The target was methylated-DNA--protein-cysteine methyltransferase from Betaproteobacteria.

Target sequence: MSSALPPLPMTDDSVFTPIPTRWDAVLDLPFGRLGLRCTTERVLALEYLPASTPAQAPASALGREVQAQLQAYCHDPDHRFDLPLDDVGTIFQRRVWALLRAIPRGRTLRYGEAAAQLGSAARAVGQACAANPFAPVVPCHRIVARAGLGGFAHSTDAQGELLRIKRWLLQHEGAMA

Starting minibinder sequence: SSKDLIIRLPLPNGEKFNISAEAIFNIGDYNKLSEEDKEKFDRVWEEYDIFELKEMAIEEAKR

A model of the two together, with the target as the first chain:
């Protein structure tokens, strides 16, 4: 079966009607809103959400620990995440996500550079980044297009909320001015 | 969706390349593309950031 469209999570985020949330928390962080799904023992998903998404405090001990570590990271970009992430993804996806976590704070790779290290192609790395279930703990913001953010030919979309989040993370980490 | 989401990718060299959002983000849908479209898409990944592509898909879904 072909997989679903990339997570376009906005279909369930009505502000005016209480809708059963698919999130165990919606964290309000300096870069924006981050949705959390977790069990008592594992983080299942971390996902950037629209700024309009109502905040929702974590109700579990793991959820509160996730919030605390993300807050620590937002205060200190050298914070090392120590969270029990769910064991998911294809072998290739996990290789890409492990490479992402190995990129030092303040550094980036281009898609082609990451692909060369993995013996793969830029498209395959890009698709694995899009499938990252644990942003920004698995830091897919550290792989960038050749021209960078808002570079040549892409200026019309430089104001998008997801690009603003990526800019914030890279500036926070000292990878970008 | 009952409607295919088609993303128009303006390229630096003036070319216009249309691709489904599904093919951008899903390997199964990518594999269904023509060989010509696969080659065009593979060539452009250095020009587009995945956050940018996600934003384009979100905006197209609103139409």
């Amino acid at each position: 079966m072909s997989s679903a469209l990339p997570p376009l999570p906005m279909t369930d985020d009505s502000v005016f009607t209480p809708i059963p949330t698919r999130w165990d928390a919606v964290l309000d962080l300096p870069f924006g809103r981050l949705g959390l799904r977790c069990t008592t023992e594992r983080v299942l998903a971390l996902e950037y959400l629209p700024a309009s998404t109502p905040a929702q405090a974590p109700a579990s001990a793991l959820g509160r620990e996730v919030q605390a570590q993300l807050q620590a990271y937002c205060h200190d970009p050298d914070h090392r995440f120590d969270l029990p992430l769910d064991d998911v993804g294809t072998i290739f996806q996990r290789r890409v996500w492990a490479l992402l976590r190995a990129i030092p704070r303040g550094r980036t790779l281009r898609y082609g550079e990451a692909a060369a290290q993995l013996g793969s192609a830029a498209r395959a790395v890009g698709q694995a980044c899009a499938a990252n279930p644990f942003a920004p703990v698995v830091p897919c913001h550290r792989i960038v297009a050749r021209a960078g953010l808002g570079g040549f030919a892409h200026s019309t979309d430089a104001q998008g909320e997801l690009l603003r989040i990526k800019r914030w993370l890279l500036q926070h980490e000292g990878a970008m001015a | 969706s009952s409607k295919d989401l088609i993303i128009r990718l303006p390229l630096p060299n003036g070319e216009k390349f249309n691709i489904s959002a599904e093919a951008i983000f899903n390997i199964g849908d990518y594999n269904k593309l023509s060989e010509e479209d696969k080659e065009k898409f593979d060539r452009v990944w250095e020009e587009y950031d995945i956050f940018e592509l996600k934003e384009m898909a979100i905006e197209e879904a609103k139409r």

Every structure and every change in binding described here was predicted by computation, not measured.

## Round 1: Lys32 and Phe51

The binder received alanine in place of Lys32 and leucine in place of Phe51. Lys32, in a loop, had no stable contact with the target, whereas Phe51, in helix 3, lay against the target's Tyr48, Cys140, His141, Leu162 and Lys166. With these replacements, predicted binding came out weaker than for the starting design, which remained the baseline, the best design so far.

Of those partners, Leu51 kept only Leu162 and Lys166, and the binder shifted. Leucine probably could not fill the space occupied by the aromatic ring, although its effect was not separated from that of Ala32.

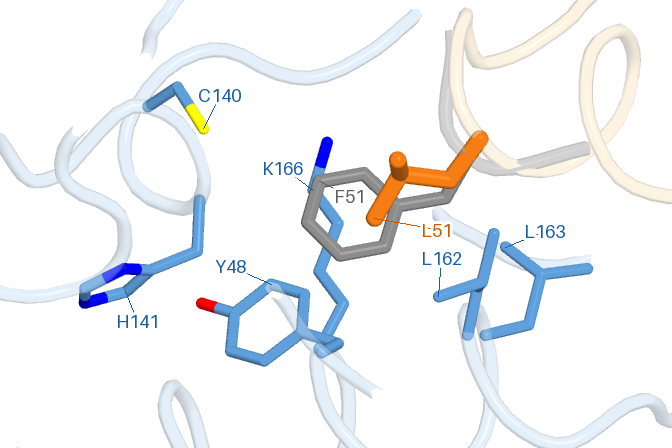
Leucine (orange) in place of binder Phe51 (gray), with target residues in blue, including Tyr48, Cys140, His141 and Leu162. These views use one predicted model apiece and draw its polar contacts as dashes; a bond that most other predictions lack is treated as absent in the text.

## Round 2: Glu22 and Asn26

Helix 1 received isoleucine in place of Glu22, which had no lasting target contact, and serine in place of Asn26, which grazed the target's Gln127. Applied to this binder, the pair was predicted to be detrimental to binding and was dropped.

Ser26 formed a backbone hydrogen bond to Gln127, while Ile22 found no partner. These contacts did not explain the decline.

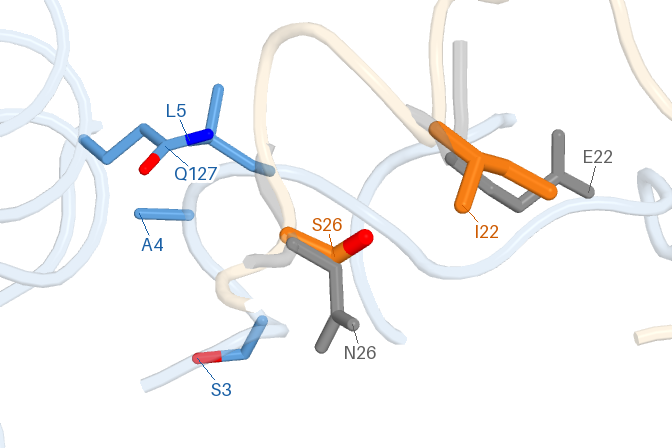
Serine in place of binder Asn26 and isoleucine in place of Glu22, with target Ser3, Ala4, Leu5 and Gln127.

## Round 3: Ile50

Helix 3 received valine in place of Ile50, which rested against the target's Tyr111 and Ala130 and made a backbone hydrogen bond to Tyr111. In the valine variant, the modelled association with the target was stronger than in the baseline, and Val50 was carried forward.

Valine preserved those contacts and added target Gly126 as the binder shifted. Branched like isoleucine but one carbon smaller, it may have fitted more closely against the target helix, where glycine left the backbone exposed.

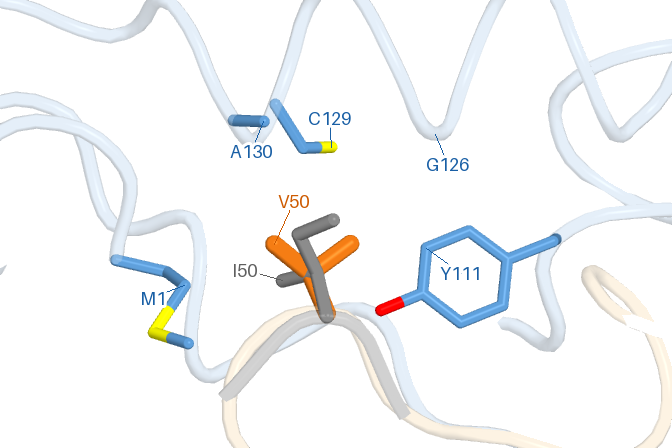
Valine in place of binder Ile50, with target Tyr111, Gly126, Cys129 and Ala130.

## Round 4: Lys54

Histidine was tried in place of Lys54 in helix 3. The lysine lay along the target's Leu5, Ala130 and Leu162 and hydrogen-bonded to the Ala130 backbone. Upon this replacement, the complex was predicted to form less readily, so lysine stayed.

His54 kept Leu5 and Leu162 but exchanged Ala130 for target Pro6 and Leu8, bonding to the Pro6 backbone. Elsewhere, binder Val50 lost target Gly126 and binder Phe51 lost target His141. New contacts near the target's amino terminus apparently did not repay losses at the main site.

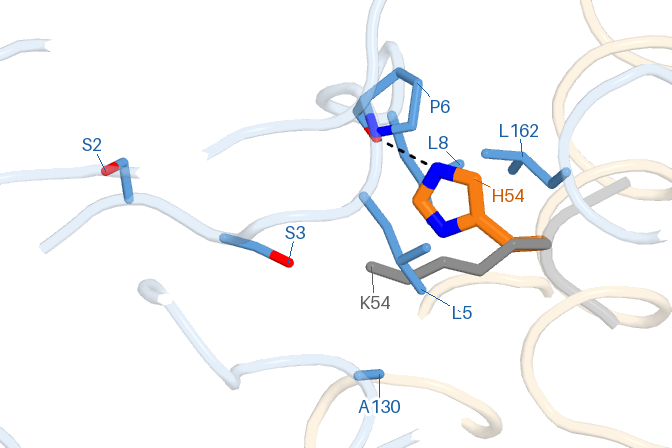
Histidine in place of binder Lys54, with target Leu5, Pro6, Leu8, Ala130 and Leu162.

## Round 5: Leu9 and Glu52

This round put isoleucine in place of Leu9, a strand 1 residue without a regular target partner, and serine in place of Glu52. The glutamate, in helix 3, touched the target's His154 and Leu163 and hydrogen-bonded to His154. If both replacements were made, binding was expected to be better, and both entered the baseline.

Ile9 still had no partner, and Ser52 only brushed target Leu149 and Leu163. Removing a charge beside these nonpolar residues may have helped, but so may altered packing within the binder at position 9. Neither replacement was tested alone.

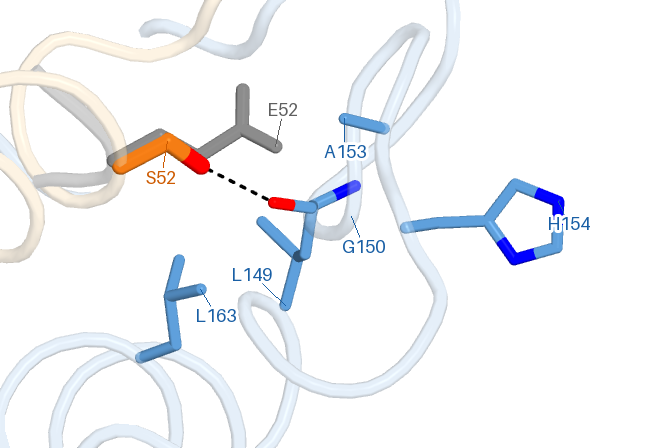
Serine in place of binder Glu52, with target Leu149, His154 and Leu163.

## Round 6: Leu11 and Ile58

The binder received aspartate in place of Leu11 in strand 1 and leucine in place of Ile58 in helix 3. The old residues lightly touched the target's Phe152 and Leu162, respectively. With this pair, computed binding came out far weaker than for the baseline, and neither was kept.

The binder could not be placed reliably on the target. A charge at a hydrophobic strand position may have disturbed its fold, though Leu58 could also have contributed.

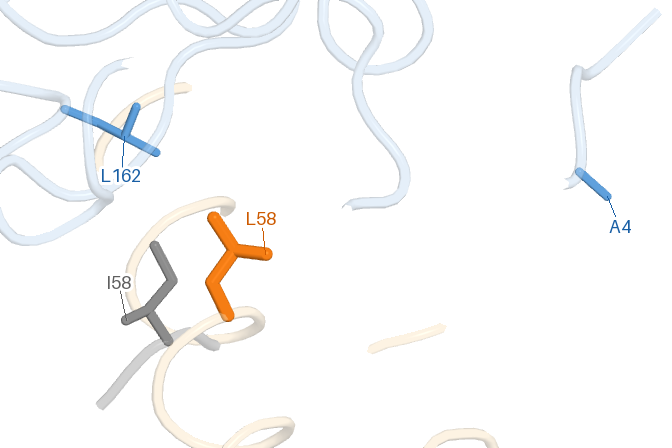
Leucine in place of binder Ile58, with target Ala4 and Leu162.

## Round 7: Asp42

Helix 2 received glutamine in place of Asp42, which formed a salt bridge with the target's Arg123. Applied to the baseline, this replacement was predicted to be highly detrimental to binding and was discarded.

Gln42 made only glancing contact with target Ala121 and Arg123. Its neutral amide could not offset the arginine's positive charge, making the lost salt bridge the likely cause.

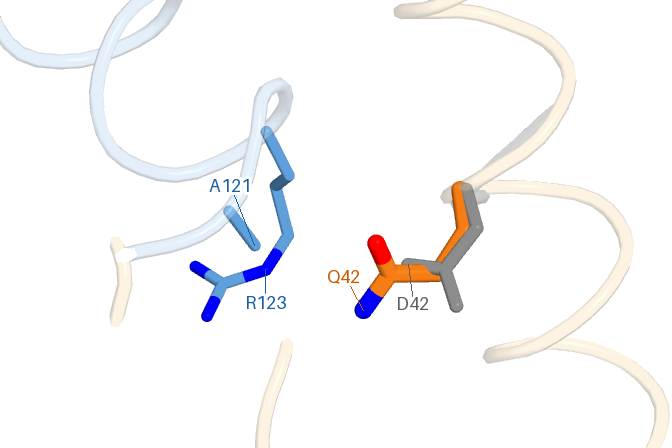
Glutamine in place of binder Asp42, with target Ala121 and Arg123.

## Round 8: Pro12 and Trp45

This round combined tyrosine in place of Pro12, a loop residue resting on the target's Phe152, with glutamine in place of Trp45, which reached from helix 2 across target Arg123, Gly126 and Gln127. In this variant, the predicted association was much weaker than in the baseline, which stood unchanged.

Tyr12 still met Phe152. Gln45 touched target Tyr111, Ala122, Arg123 and Gly126 and hydrogen-bonded to Arg123, but the salt bridge from binder Asp42 disappeared. The broad tryptophan ring may have held the arginine in position, although a cost from Tyr12 could not be excluded.

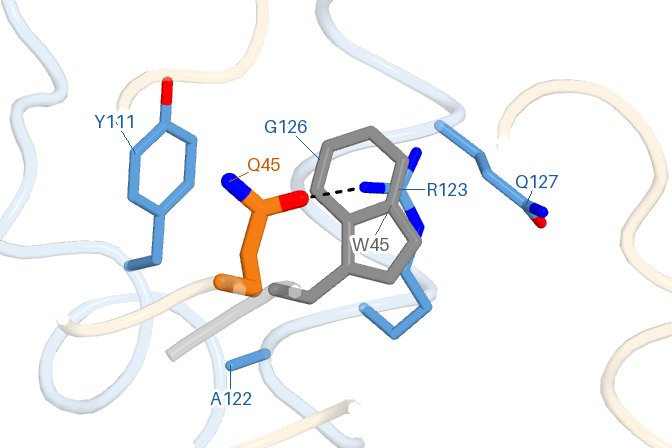
Glutamine in place of binder Trp45, with target Tyr111, Ala122, Arg123, Gly126 and Gln127.

## Round 9: Phe51

Lysine was tried in place of Phe51, whose ring sat among the target's Tyr48, Cys140, Leu162, Leu163 and Lys166. Upon this replacement, the complex was predicted to form far less readily, and phenylalanine was retained.

No dependable bound arrangement emerged. A positive charge was probably ill suited to a largely nonpolar site bordered by Lys166. Together with round 1, this suggested a preference for a large hydrophobic ring.

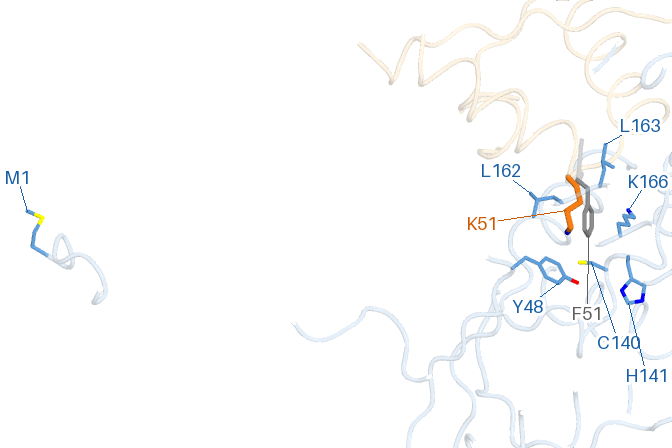
Lysine in place of binder Phe51, with target Tyr48, Cys140, Leu162, Leu163 and Lys166.

## Round 10: Val50 and Ser52

Helix 3 received leucine in place of Val50 and glutamate in place of Ser52. The valine contacted the target's Tyr111, Gly126 and Ala130, while the serine skimmed Leu149 and Leu163. If both replacements were made, binding was expected to be comparable, so the baseline was kept.

The binder shifted, and Leu50 lay against target Cys129 and Ala130 while preserving the backbone hydrogen bond to Tyr111. Glu52 leaned on Leu163. The movement may have accommodated the larger leucine, though the two replacements could also have offset each other.

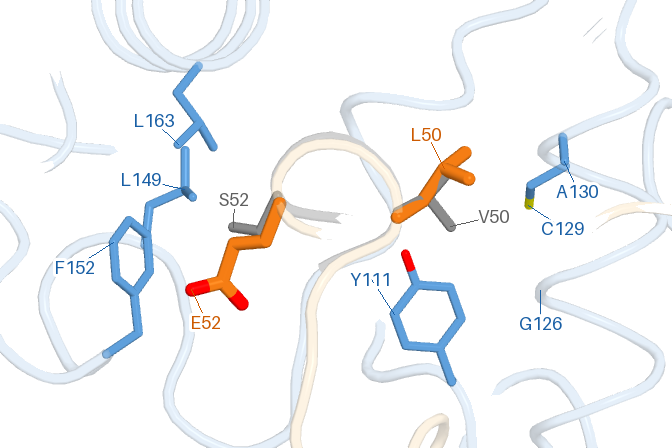
Leucine in place of binder Val50 and glutamate in place of Ser52, with target Tyr111, Gly126, Cys129, Ala130 and Leu163.

## Round 11: Tyr30

Histidine was put in place of Tyr30, a loop residue lying against the target's Arg123. With histidine, predicted binding came out far weaker than for the baseline, and tyrosine stayed.

His30 lost the arginine and scarcely reached target Gln127. Aromatic rings often pair favorably with arginine, and the smaller, more polar histidine ring probably could not supply the same interaction.

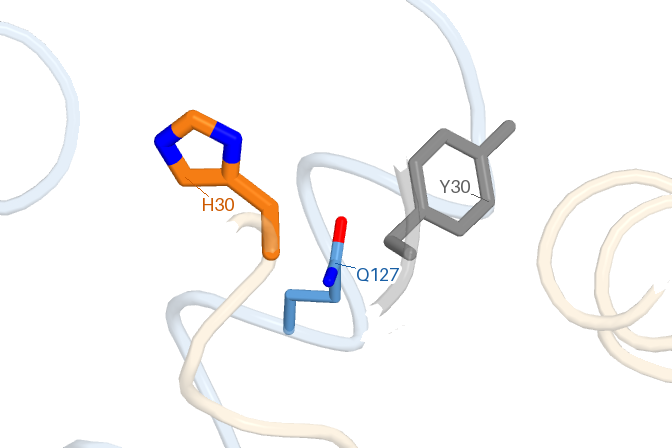
Histidine in place of binder Tyr30, with target Gln127 and the old binder superimposed on the new pose.

## Round 12: Lys54

Glutamate was tried in place of Lys54, which in this baseline touched the target's Met1, Ala4, Ala130 and Leu162 and hydrogen-bonded to the Ala130 backbone. Applied to this binder, the charge reversal was predicted to be severely detrimental to binding and was not adopted.

The binder's position was too uncertain for contacts to be assigned. Unlike lysine, charged glutamate could not donate a hydrogen bond to a backbone carbonyl, which may account for part of the loss.

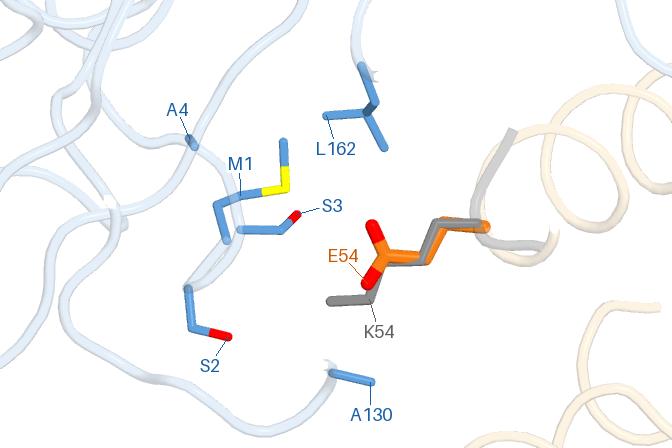
Glutamate in place of binder Lys54, with target Met1, Ala4, Ala130 and Leu162.

## Round 13: Pro10

Strand 1 received leucine in place of Pro10, which rested on the target's Phe152. In the leucine variant, the computed association was weaker than in the baseline, so proline remained.

Leu10 also touched Phe152, but binder Tyr48 lost that residue, and binder Phe41 and Trp45 lost target Gln127. Proline's rigidity may have helped to position other parts of the binding surface.

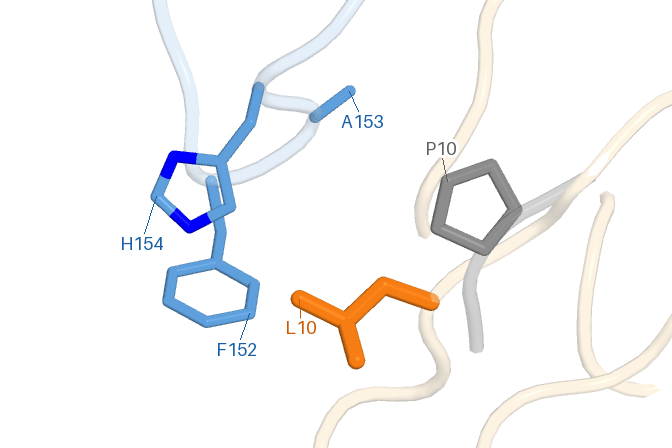
Leucine in place of binder Pro10, with target Phe152, Ala153 and His154.

## Round 14: Ala21

Helix 1 received tryptophan in place of Ala21, which made no persistent target contact. Upon this replacement, the complex was predicted to form less readily, and alanine was kept.

Trp21 only grazed the target's Met10 and Val15. The large ring apparently found no pocket to fill, but the contacts gave no clear reason for the decline.

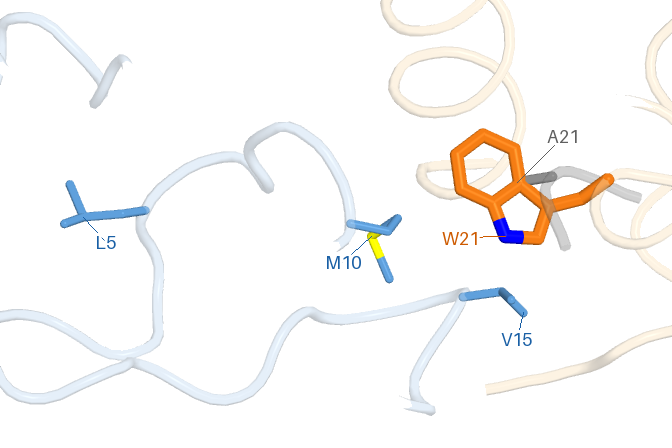
Tryptophan in place of binder Ala21, with target Leu5, Met10 and Val15.

## Round 15: Asp42

Serine was tried in place of Asp42, the helix 2 salt-bridge partner of the target's Arg123. If this replacement was made, binding was expected to be much poorer, so aspartate stayed.

Ser42 had no stable target contact. Binder Ile27 now met Arg123, evidently without making up the loss. Since glutamine had fared similarly, the missing negative charge was a likelier explanation than side-chain size.

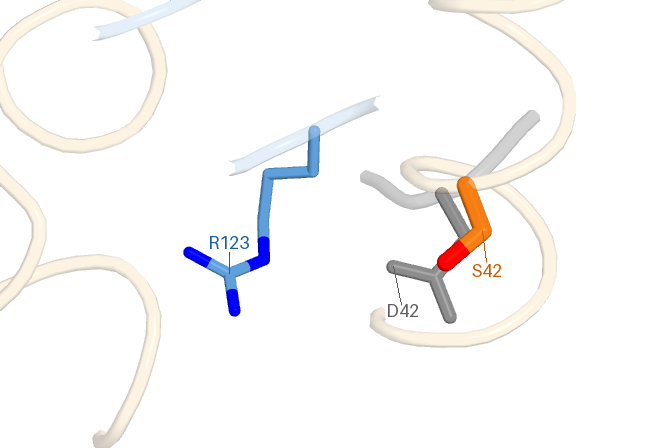
Serine in place of binder Asp42, with target Arg123.

## Round 16: Val50

Isoleucine in place of Val50 restored the starting residue where helix 3 met the target's Tyr111, Gly126 and Ala130. With isoleucine, modelled binding came out far weaker than for the baseline, and valine was retained.

Ile50 kept Tyr111 and Ala130 but lost Gly126, mirroring round 3. Leucine had also lacked that contact, yet was tolerated alongside Glu52 in round 10. Side-chain shape therefore seemed to matter more than size or the Gly126 contact alone.

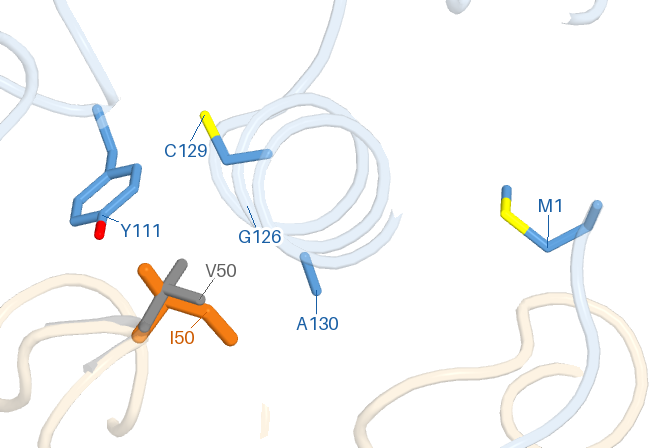
Isoleucine in place of binder Val50, with target Tyr111, Gly126, Cys129 and Ala130.

## Round 17: Lys54

Tyrosine was put in place of Lys54, which bonded to the target's Ala130 backbone and also touched Met1, Ala4 and Leu162. Applied to the baseline, this replacement was predicted to be detrimental to binding and was set aside.

Tyr54 lay against target Leu5, Pro6, Leu8 and Leu162 and hydrogen-bonded to the backbones of Pro6 and Pro7. Like histidine, it gave up Ala130 for the amino-terminal segment, suggesting that lysine's hydrogen bond was worth more than these alternatives.

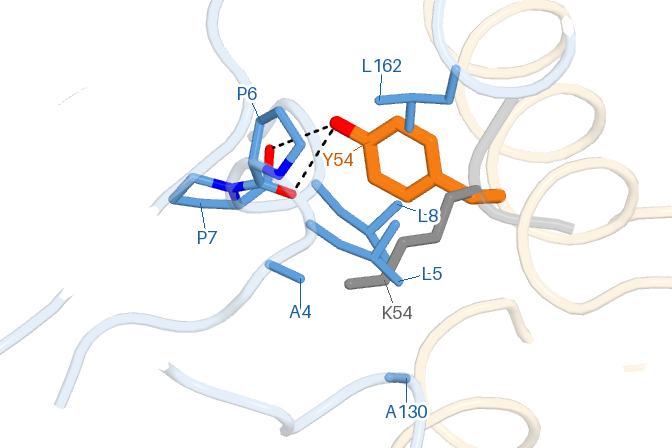
Tyrosine in place of binder Lys54, with target Leu5, Pro6, Pro7, Leu8, Ala130 and Leu162.

## Round 18: Ile27

The loop after helix 1 received leucine in place of Ile27, which rested against the target's Gln127. In the leucine variant, the predicted association was stronger than in the baseline, and Leu27 was adopted.

Leu27 only brushed Gln127, and binder Phe41 lost its contact with that residue, so the contacts did not explain the gain. Leucine's different branching may have suited the loop's conformation.

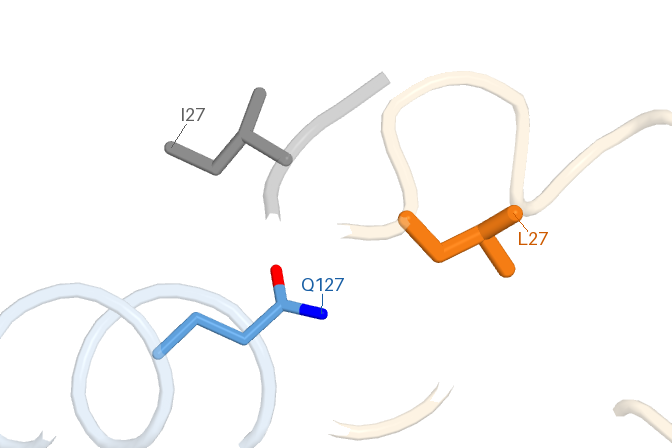
Leucine in place of binder Ile27, with target Gln127.

## What the predictions favored

The best design carried Ile9, Leu27, Val50 and Ser52. It was predicted to bind far better than the starting design, and its interface was modelled with confidence.

Final sequence: SSKDLIIRIPLPNGEKFNISAEAIFNLGDYNKLSEEDKEKFDRVWEEYDVFSLKEMAIEEAKR

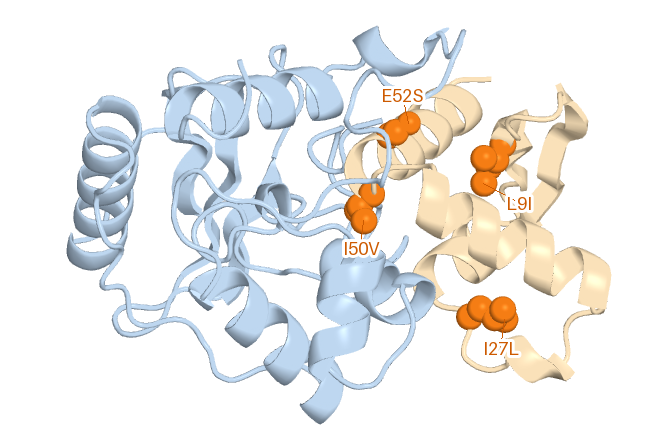
The whole final complex, with the target pale blue, the binder pale orange and side chains that differ from the start as orange spheres.

Around the target's Arg123, the predictions favored a negative charge supported by aromatic rings: binder Asp42 with Tyr30, Phe41 and Trp45. Single replacements supported the need for Asp42 and Tyr30, whereas Trp45 was changed only in a pair and Phe41 was never varied.

Along binder helix 3, they favored a compact valine at position 50 against target Tyr111, Gly126 and Ala130, phenylalanine at 51 in the site lined by target Tyr48, Cys140 and Leu162, and lysine at 54 to reach the Ala130 backbone. Binder Glu47 and Asp49 formed salt bridges with target Arg146 and Lys166, and binder Glu55 bonded to the target backbone at Glu161 and Leu162, but their importance went untested.

The changes to avoid, by these predictions, were a neutral residue at binder position 42, histidine at 30, isoleucine at 50, leucine at 10, and loss of the ring at 51 or the lysine at 54. Extra contacts with the target's amino-terminal segment brought no net benefit. The predicted gains came from modest replacements that preserved both the group around Arg123 and the main contacts of helix 3.